# Nanobody design against a DUF4142 domain-containing protein

The target is a DUF4142 domain-containing protein from *Niabella ginsenosidivorans*.

Target sequence: MLGSCGLNQKKAVDYNNSLVKIQQEAGLTIVNAENQINTAITGGDSAKAGRLMRETANFVRNAQKKLDSVKYEGEDFGMKAALAETLAFMNQVYAKDYQQWLRLQFAANPNPADLQKAQALMAGDHEKGTDLDKKFLSAQEQFAKNHNIRLIRQNLLK

Starting nanobody (numbered sequentially along the chain): QVQLVESGGGLVQAGGSLRLSCAASGRTYRYNAMGWFRQAPGKEREFVAVVNWDGDFTDYAHSVKGRFTISRDNAKNTVYLQMNSLKPEDTAVYYCAVVRIGIFSYQVSYWGQGTQVTVSS

Backbone model:
Amino acid sequence: MLGSCGLNQKKAVDYNNSLVKIQQEAGLTIVNAENQINTAITGGDSAKAGRLMRETANFVRNAQKKLDSVKYEGEDFGMKAALAETLAFMNQVYAKDYQQWLRLQFAANPNPADLQKAQALMAGDHEKGTDLDKKFLSAQEQFAKNHNIRLIRQNLLK
Amino acid sequence: QVQLVESGGGLVQAGGSLRLSCAASGRTYRYNAMGWFRQAPGKEREFVAVVNWDGDFTDYAHSVKGRFTISRDNAKNTVYLQMNSLKPEDTAVYYCAVVRIGIFSYQVSYWGQGTQVTVSS
């Protein structure tokens, strides 16, 4: 009985750690990419900015493939689905929305209405990204409570 | 080129108010978000507030919500930070910024010179 409980908790920790690894690698990649993209934009190099955005989208698609391969038999409270939704959203942003914003910002004679639309798009994407992050954290907290796992920046088990 | 010049900083007693202004010039700021950041001695520069071009999106650091209000007047190319109920921990150099709204962060394209705000006990 105790061995069966310990094995189930170990499987839950391993699952959480697999998802956290994917999330953390994506987060670090995006932070680094955003710094480089911002430098390119500020320097007026829209071609480099666009290339970095495409490279970031490619990385996100690879993260989606990694996530698809992670399996868990049991209730995960929507944790995997929430991360999948976040990665799909990130791909849409870097492959589409951000490219559109970039094209409008570097247009020779920008239409004020188009620039306002581009800003609203990015503000809306920011709000959606925040909401998706909260959704994953909420699901992860429920999963951890169900398995008596303490969430400390690293997946440490007692 | 973009130039950002802050004004309105100074010394104020705790519980007091200040209004910061940031006059902007240059083409690229007109259609971007604008924000305020601050840097206390020995600390990293931190986000305070942001407003988009048409004013219908605003966001604030948790530590200033309900006390600070960001606004902009596009006819004057100026962004404002109204700071009420000031606390000693609000003491910092305050920077105006041209901001790009990212999905997880506010990215600064251009910084202002900074204006000192000092809140005494």

All structures and binding changes here are computed predictions, not measurements.

## Round 1: R100→D / Y110→L

With the CDR3 substitutions R100→D / Y110→L, predicted binding was far weaker. The nanobody's R100 had formed a salt bridge with target E34, lain against I41, Y98 and W101, and hydrogen-bonded to Y98. Its Y110 had only grazed target T42. The variant could not be placed reliably on the target. A short, negative aspartate near E34 is a plausible cause, but the two substitutions were not separated. The starting design remained the baseline.

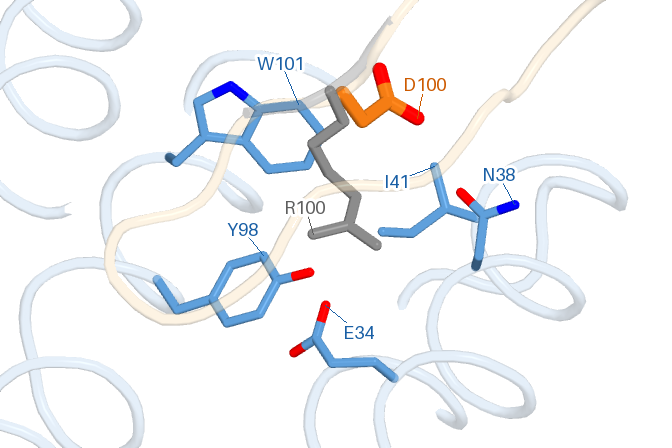
R100→D overlaid on the baseline pose near target E34, Y98 and W101, with the old side chain gray, the new one orange and target residues blue. Dashes in these pictures mark polar contacts in a single prediction; the discussion ignores those that don't recur across predictions.

## Round 2: W53→Y

W53→Y, in CDR2, ranked higher and became the baseline. The tryptophan had made a backbone hydrogen bond to target Q119, a residue the smaller tyrosine only brushed. Elsewhere, nanobody F104 gained contact with target L157, while nanobody Y31 lost target P112. These contacts do not readily explain the improvement.

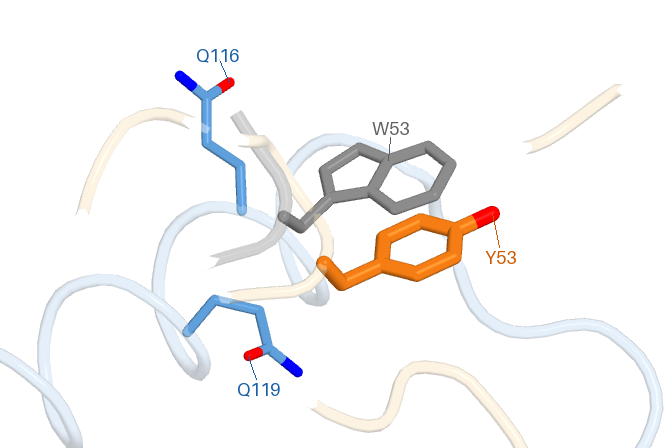
W53→Y beside target Q116 and Q119.

## Round 3: I103→L / S105→T

The CDR3 pair I103→L / S105→T scored above the baseline and was carried forward. Leucine kept the isoleucine's contacts with target F89, V93 and D125 and its backbone hydrogen bond to Y98. It also reached M90 and added a backbone bond to H126. Leucine branches farther from the backbone, which may suit this largely hydrophobic patch. Threonine stayed peripheral, lightly touching target E34 and L157 as well as the H126 that serine had skimmed. Neither substitution was tested alone, so the credit belongs to the pair.

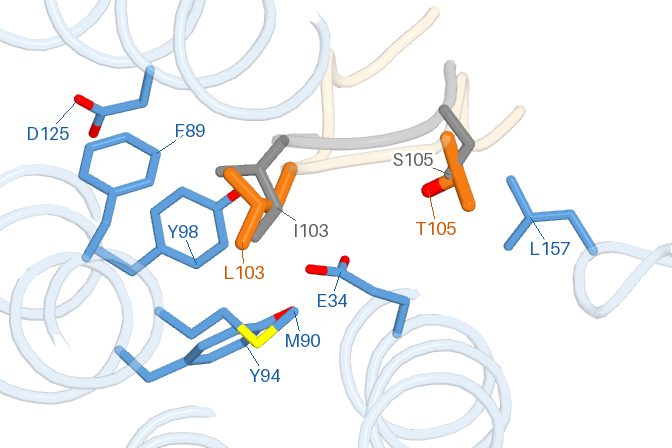
I103→L / S105→T among target E34, F89, M90, Y98 and L157.

## Round 4: Y31→P / N52→K

Y31→P / N52→K was predicted to be very harmful and was dropped. In CDR1, Y31 had rested against target L115 and Q116, while N52 in CDR2 had made only glancing contact with target A123. No dependable bound arrangement emerged for the variant. Proline removes an aromatic surface and restricts the backbone, and lysine brings a long, charged chain to the interface. Either could have been responsible.

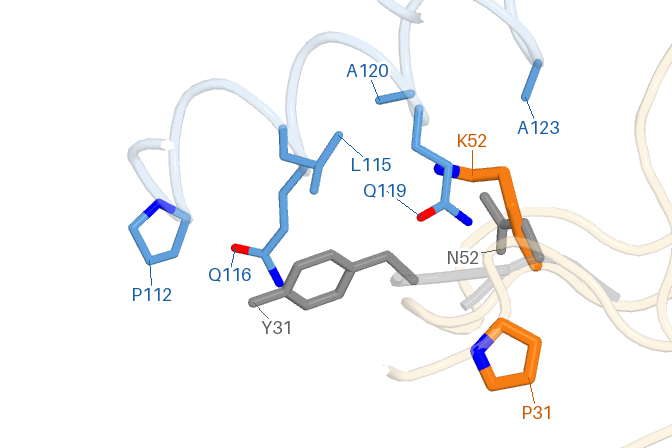
Y31→P / N52→K overlaid on the baseline pose near target L115, Q116 and A123.

## Round 5: N52→Y / T105→K

N52→Y / T105→K ranked far lower, leaving the baseline in place. Both original residues had been marginal, with CDR2's N52 near target A123 and CDR3's T105 near target E34, H126 and L157. Even so, the variant's position on the target was too uncertain to assign contacts. Both replacements are much larger, so crowding is one possibility: a residue that makes little contact does not necessarily have spare room around it.

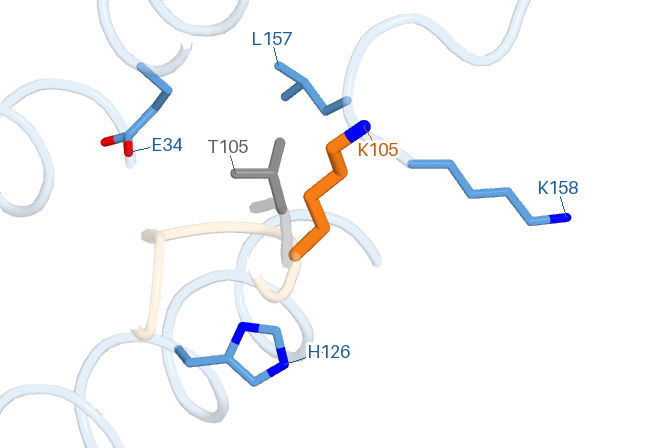
T105→K near target E34, H126, L157 and K158.

## Round 6: F104→R

Predicted binding was stronger with F104→R in CDR3, which gave a new baseline. Phenylalanine had lain against target I30, M90, G129 and L157. Arginine kept I30, formed a salt bridge with D133 and made a backbone hydrogen bond to E34. Its long hydrocarbon stem can cover a nonpolar residue while its charged tip reaches an acid, which probably suits this mixed surface.

The rest of the loop adjusted too. Nanobody L103 gained contact with target I30 and a backbone bond to E34, and nanobody R100 exchanged its E34 salt bridge for a hydrogen bond to target N38.

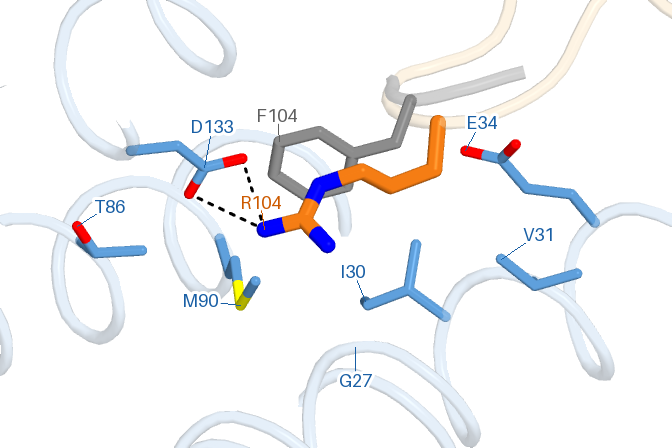
F104→R with target I30, E34, M90 and D133.

## Round 7: R100→N

R100→N was predicted to be harmless, ranking about level with the baseline, and was not adopted. Asparagine preserved this CDR3 position's hydrogen bond to target N38 and its contact with W101, though it no longer reached I41. Nanobody L103 also lost target I30 and its backbone bond to Y98. In this background, a positive charge at position 100 appeared dispensable, perhaps because a neutral amide could serve the same polar partner.

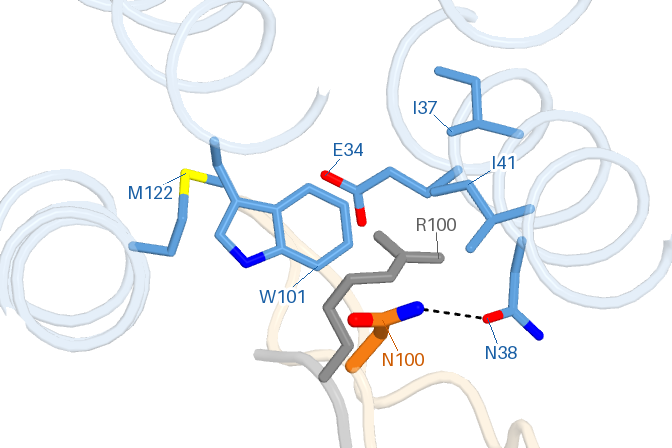
R100→N near target N38, I41 and W101.

## Round 8: Y53→V / G102→I

The combination Y53→V / G102→I scored far below the baseline and was discarded. In CDR2, valine only skimmed target Q116 and Q119, whereas tyrosine had sat firmly against Q116. In CDR3, isoleucine kept glycine's backbone bond to target H126 and added contacts with E34, Y98 and M122. Meanwhile, nanobody D54, F57 and L103 lost interactions with target Q116, H126 and I30, respectively. A branched side chain replacing glycine may have disturbed the loop's fit, although losing the ring at 53 could also account for the result.

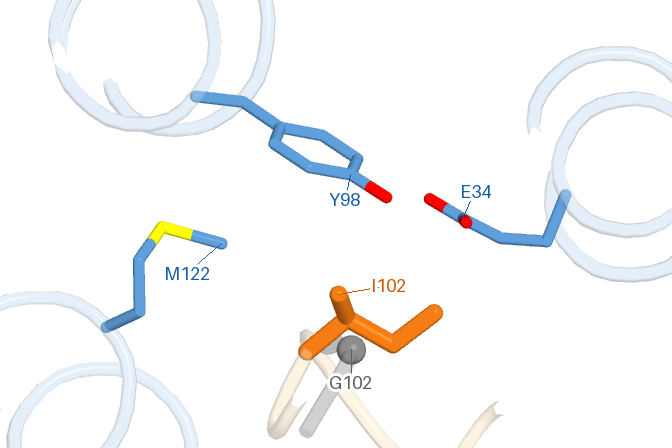
G102→I among target E34, Y98 and M122.

## Round 9: L103→F

L103→F made predicted binding much weaker and was not kept. Like leucine, phenylalanine touched target I30, F89 and M90, and it extended to V93, Y94 and G129. However, the backbone hydrogen bonds to target Y98 and H126 disappeared, leaving the one to E34. Next door in CDR3, R104 lost target I30 and its own backbone bond to E34. The rigid ring probably gained its extra contacts at the expense of the loop's backbone placement.

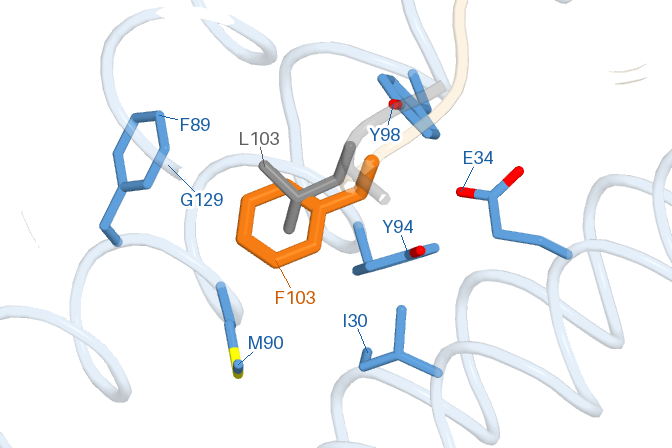
L103→F with target I30, F89, M90, Y94 and G129.

## Round 10: I101→N

Also in CDR3, I101→N ranked far below the baseline and was rejected. Isoleucine had covered target A123 and H126, but asparagine retained only A123, and nanobody L103 lost target I30. The two side chains are similar in size, which points toward polarity as the problem. An amide here would give up nonpolar contact, and it gained no hydrogen bond to the target in return.

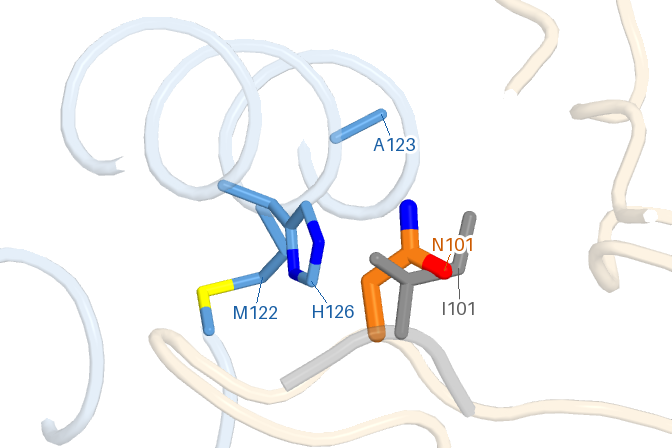
I101→N beside target M122, A123 and H126.

## Round 11: N32→G / F57→W

N32→G / F57→W left predicted binding essentially unchanged, so the baseline stood. Glycine in CDR1 gave up asparagine's hydrogen bond to target Q119. Tryptophan in CDR2 touched target A123 and H126, where phenylalanine had touched H126 and E127. Nanobody Y31 lost target P112, L115 and Q116, while its neighbor R30 picked up L115 and a hydrogen bond to the backbone of target Q105. These gains and losses may have roughly cancelled.

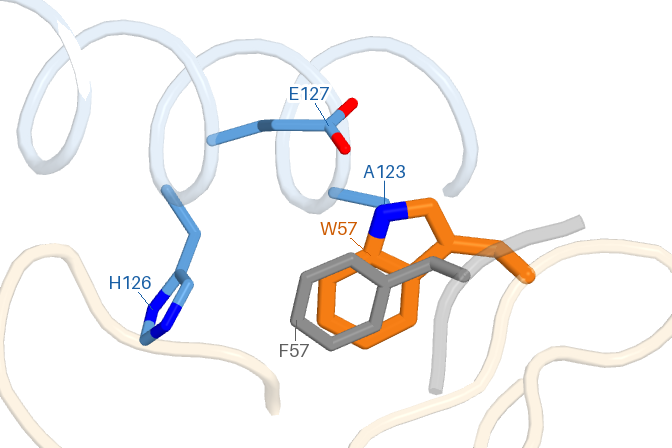
F57→W near target A123, H126 and E127.

## Round 12: D54→S / F57→Y

The CDR2 pair D54→S / F57→Y was predicted to be harmful and was set aside. Aspartate had hydrogen-bonded to target Q116, but the shorter serine found no lasting partner. Tyrosine kept phenylalanine's contact with target E127 and traded H126 for A123. In CDR3, R100 lost its bond to target N38, gaining one to the E34 backbone and a contact with M122. Losing the Q116 bond may have contributed, but neither substitution was isolated.

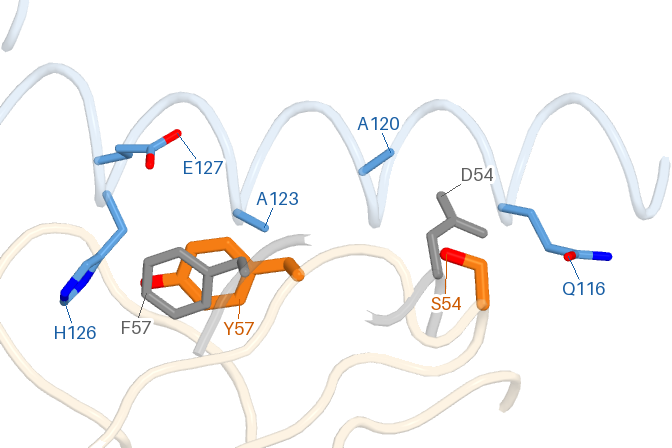
D54→S / F57→Y near target Q116, A123, H126 and E127.

## Round 13: N52→I / F57→Y / V108→P

N52→I / F57→Y / V108→P scored above the baseline and replaced it. In CDR2, isoleucine settled against target Q119, where asparagine had merely brushed A123. Tyrosine sat against A123 in place of phenylalanine's H126 and E127. In CDR3, proline made a backbone hydrogen bond to target N38, which valine had only grazed. Proline has no backbone NH, so its carbonyl must be the acceptor, and its ring may help hold that group in position.

Nanobody Y31 and Y53 gained backbone bonds to target Q119, and nanobody I101 reached target M122. These gains came despite the loss of nanobody D54's bond to target Q116, along with L103's I30 contact and Y98 bond. F57→Y had also been part of the lower-ranked pair in round 12, so its own contribution remained unclear.

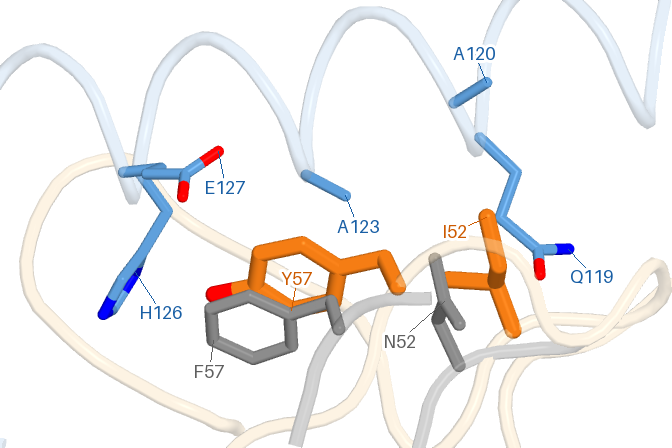
N52→I / F57→Y beside target Q119, A123, H126 and E127.

## Round 14: D59→Y

With D59→Y in CDR2, predicted binding became far weaker, and the baseline was retained. Aspartate had formed a salt bridge with target K158. Tyrosine instead hydrogen-bonded to target H126 and E127 and leaned against H126, and the nanobody shifted on the target. Its Y29 gained contacts, but Y31 lost target P112 and L115, and I52 lost Q119. The new hydrogen bonds apparently could not repay the lost charge pair and the altered pose.

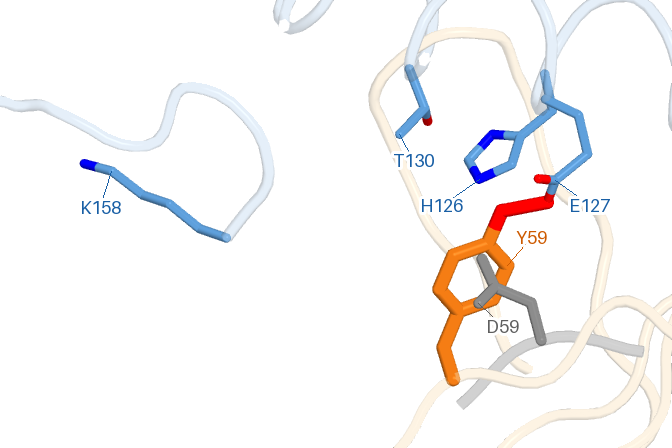
D59→Y near target H126, E127 and K158.

## Round 15: R100→S / G102→K / L103→Y

The CDR3 set R100→S / G102→K / L103→Y ranked lower and was not adopted. Arginine had hydrogen-bonded to target N38 and T42 and lain against I41 and W101, whereas serine just reached W101. Lysine partly took over this region, bonding to N38 and Y98 and contacting W101, while keeping glycine's backbone bond to H126.

Tyrosine retained leucine's side-chain contacts and added target G129, but the backbone bonds from nanobody positions 103 and 104 to target E34 were lost. So was the salt bridge between nanobody D59 and target K158. As in round 9, a ring at 103 coincided with lost backbone bonds, although here it cannot be singled out as the cause.

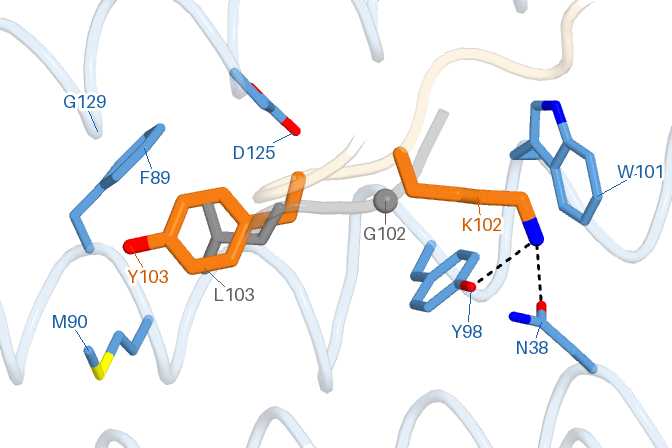
G102→K / L103→Y among target N38, F89, M90, Y98 and W101.

## The resulting design

The best design was the round 13 baseline, carrying N52→I / W53→Y / F57→Y / I103→L / F104→R / S105→T / V108→P. It ranked far above the starting nanobody, and its interface was predicted with confidence.

Final nanobody: QVQLVESGGGLVQAGGSLRLSCAASGRTYRYNAMGWFRQAPGKEREFVAVVIYDGDYTDYAHSVKGRFTISRDNAKNTVYLQMNSLKPEDTAVYYCAVVRIGLRTYQPSYWGQGTQVTVSS

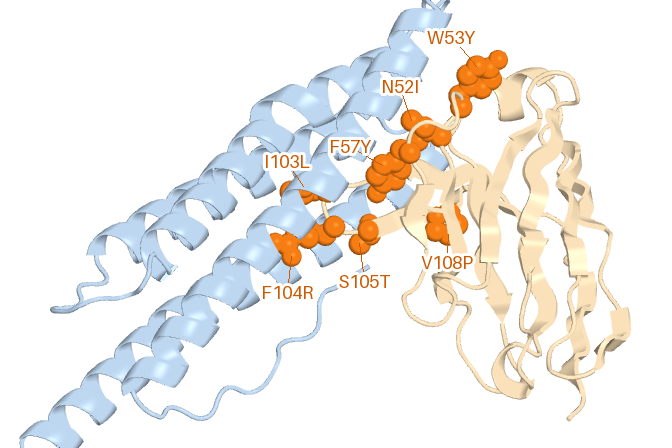
The final complex, with the target pale blue, the nanobody pale orange and side chains that differ from the start as orange spheres.

## What the predictions favor on this target

CDR3 carried most of the modelled interface, with backbone hydrogen bonds to target E34, N38 and H126. The predictions favored a nonpolar residue at nanobody position 101 against target M122, A123 and H126, and leucine at 103 against target F89, M90, V93 and Y94. At 104 they preferred arginine, which spanned target I30 and D133. Position 100 accepted arginine or asparagine, both bonding to target N38. Glycine at 102 was never bettered, though it was replaced only in combinations.

Outside CDR3, the favored design placed Y31 against target P112 and L115, I52 and Y53 around target Q116 and Q119, and an acid at 59 opposite target K158. I52, Y57, T105 and P108 were supported only as parts of groups.

The clearest things to avoid were a polar amide at 101, phenylalanine at 103 and tyrosine in place of the acid at 59. Aspartate at 100, proline at 31 and long or bulky residues at 52, 102 and 105 were suspect on weaker, combined evidence. Added side-chain contacts were generally not favored when they came with the loss of established backbone bonds or of the salt bridge to target K158.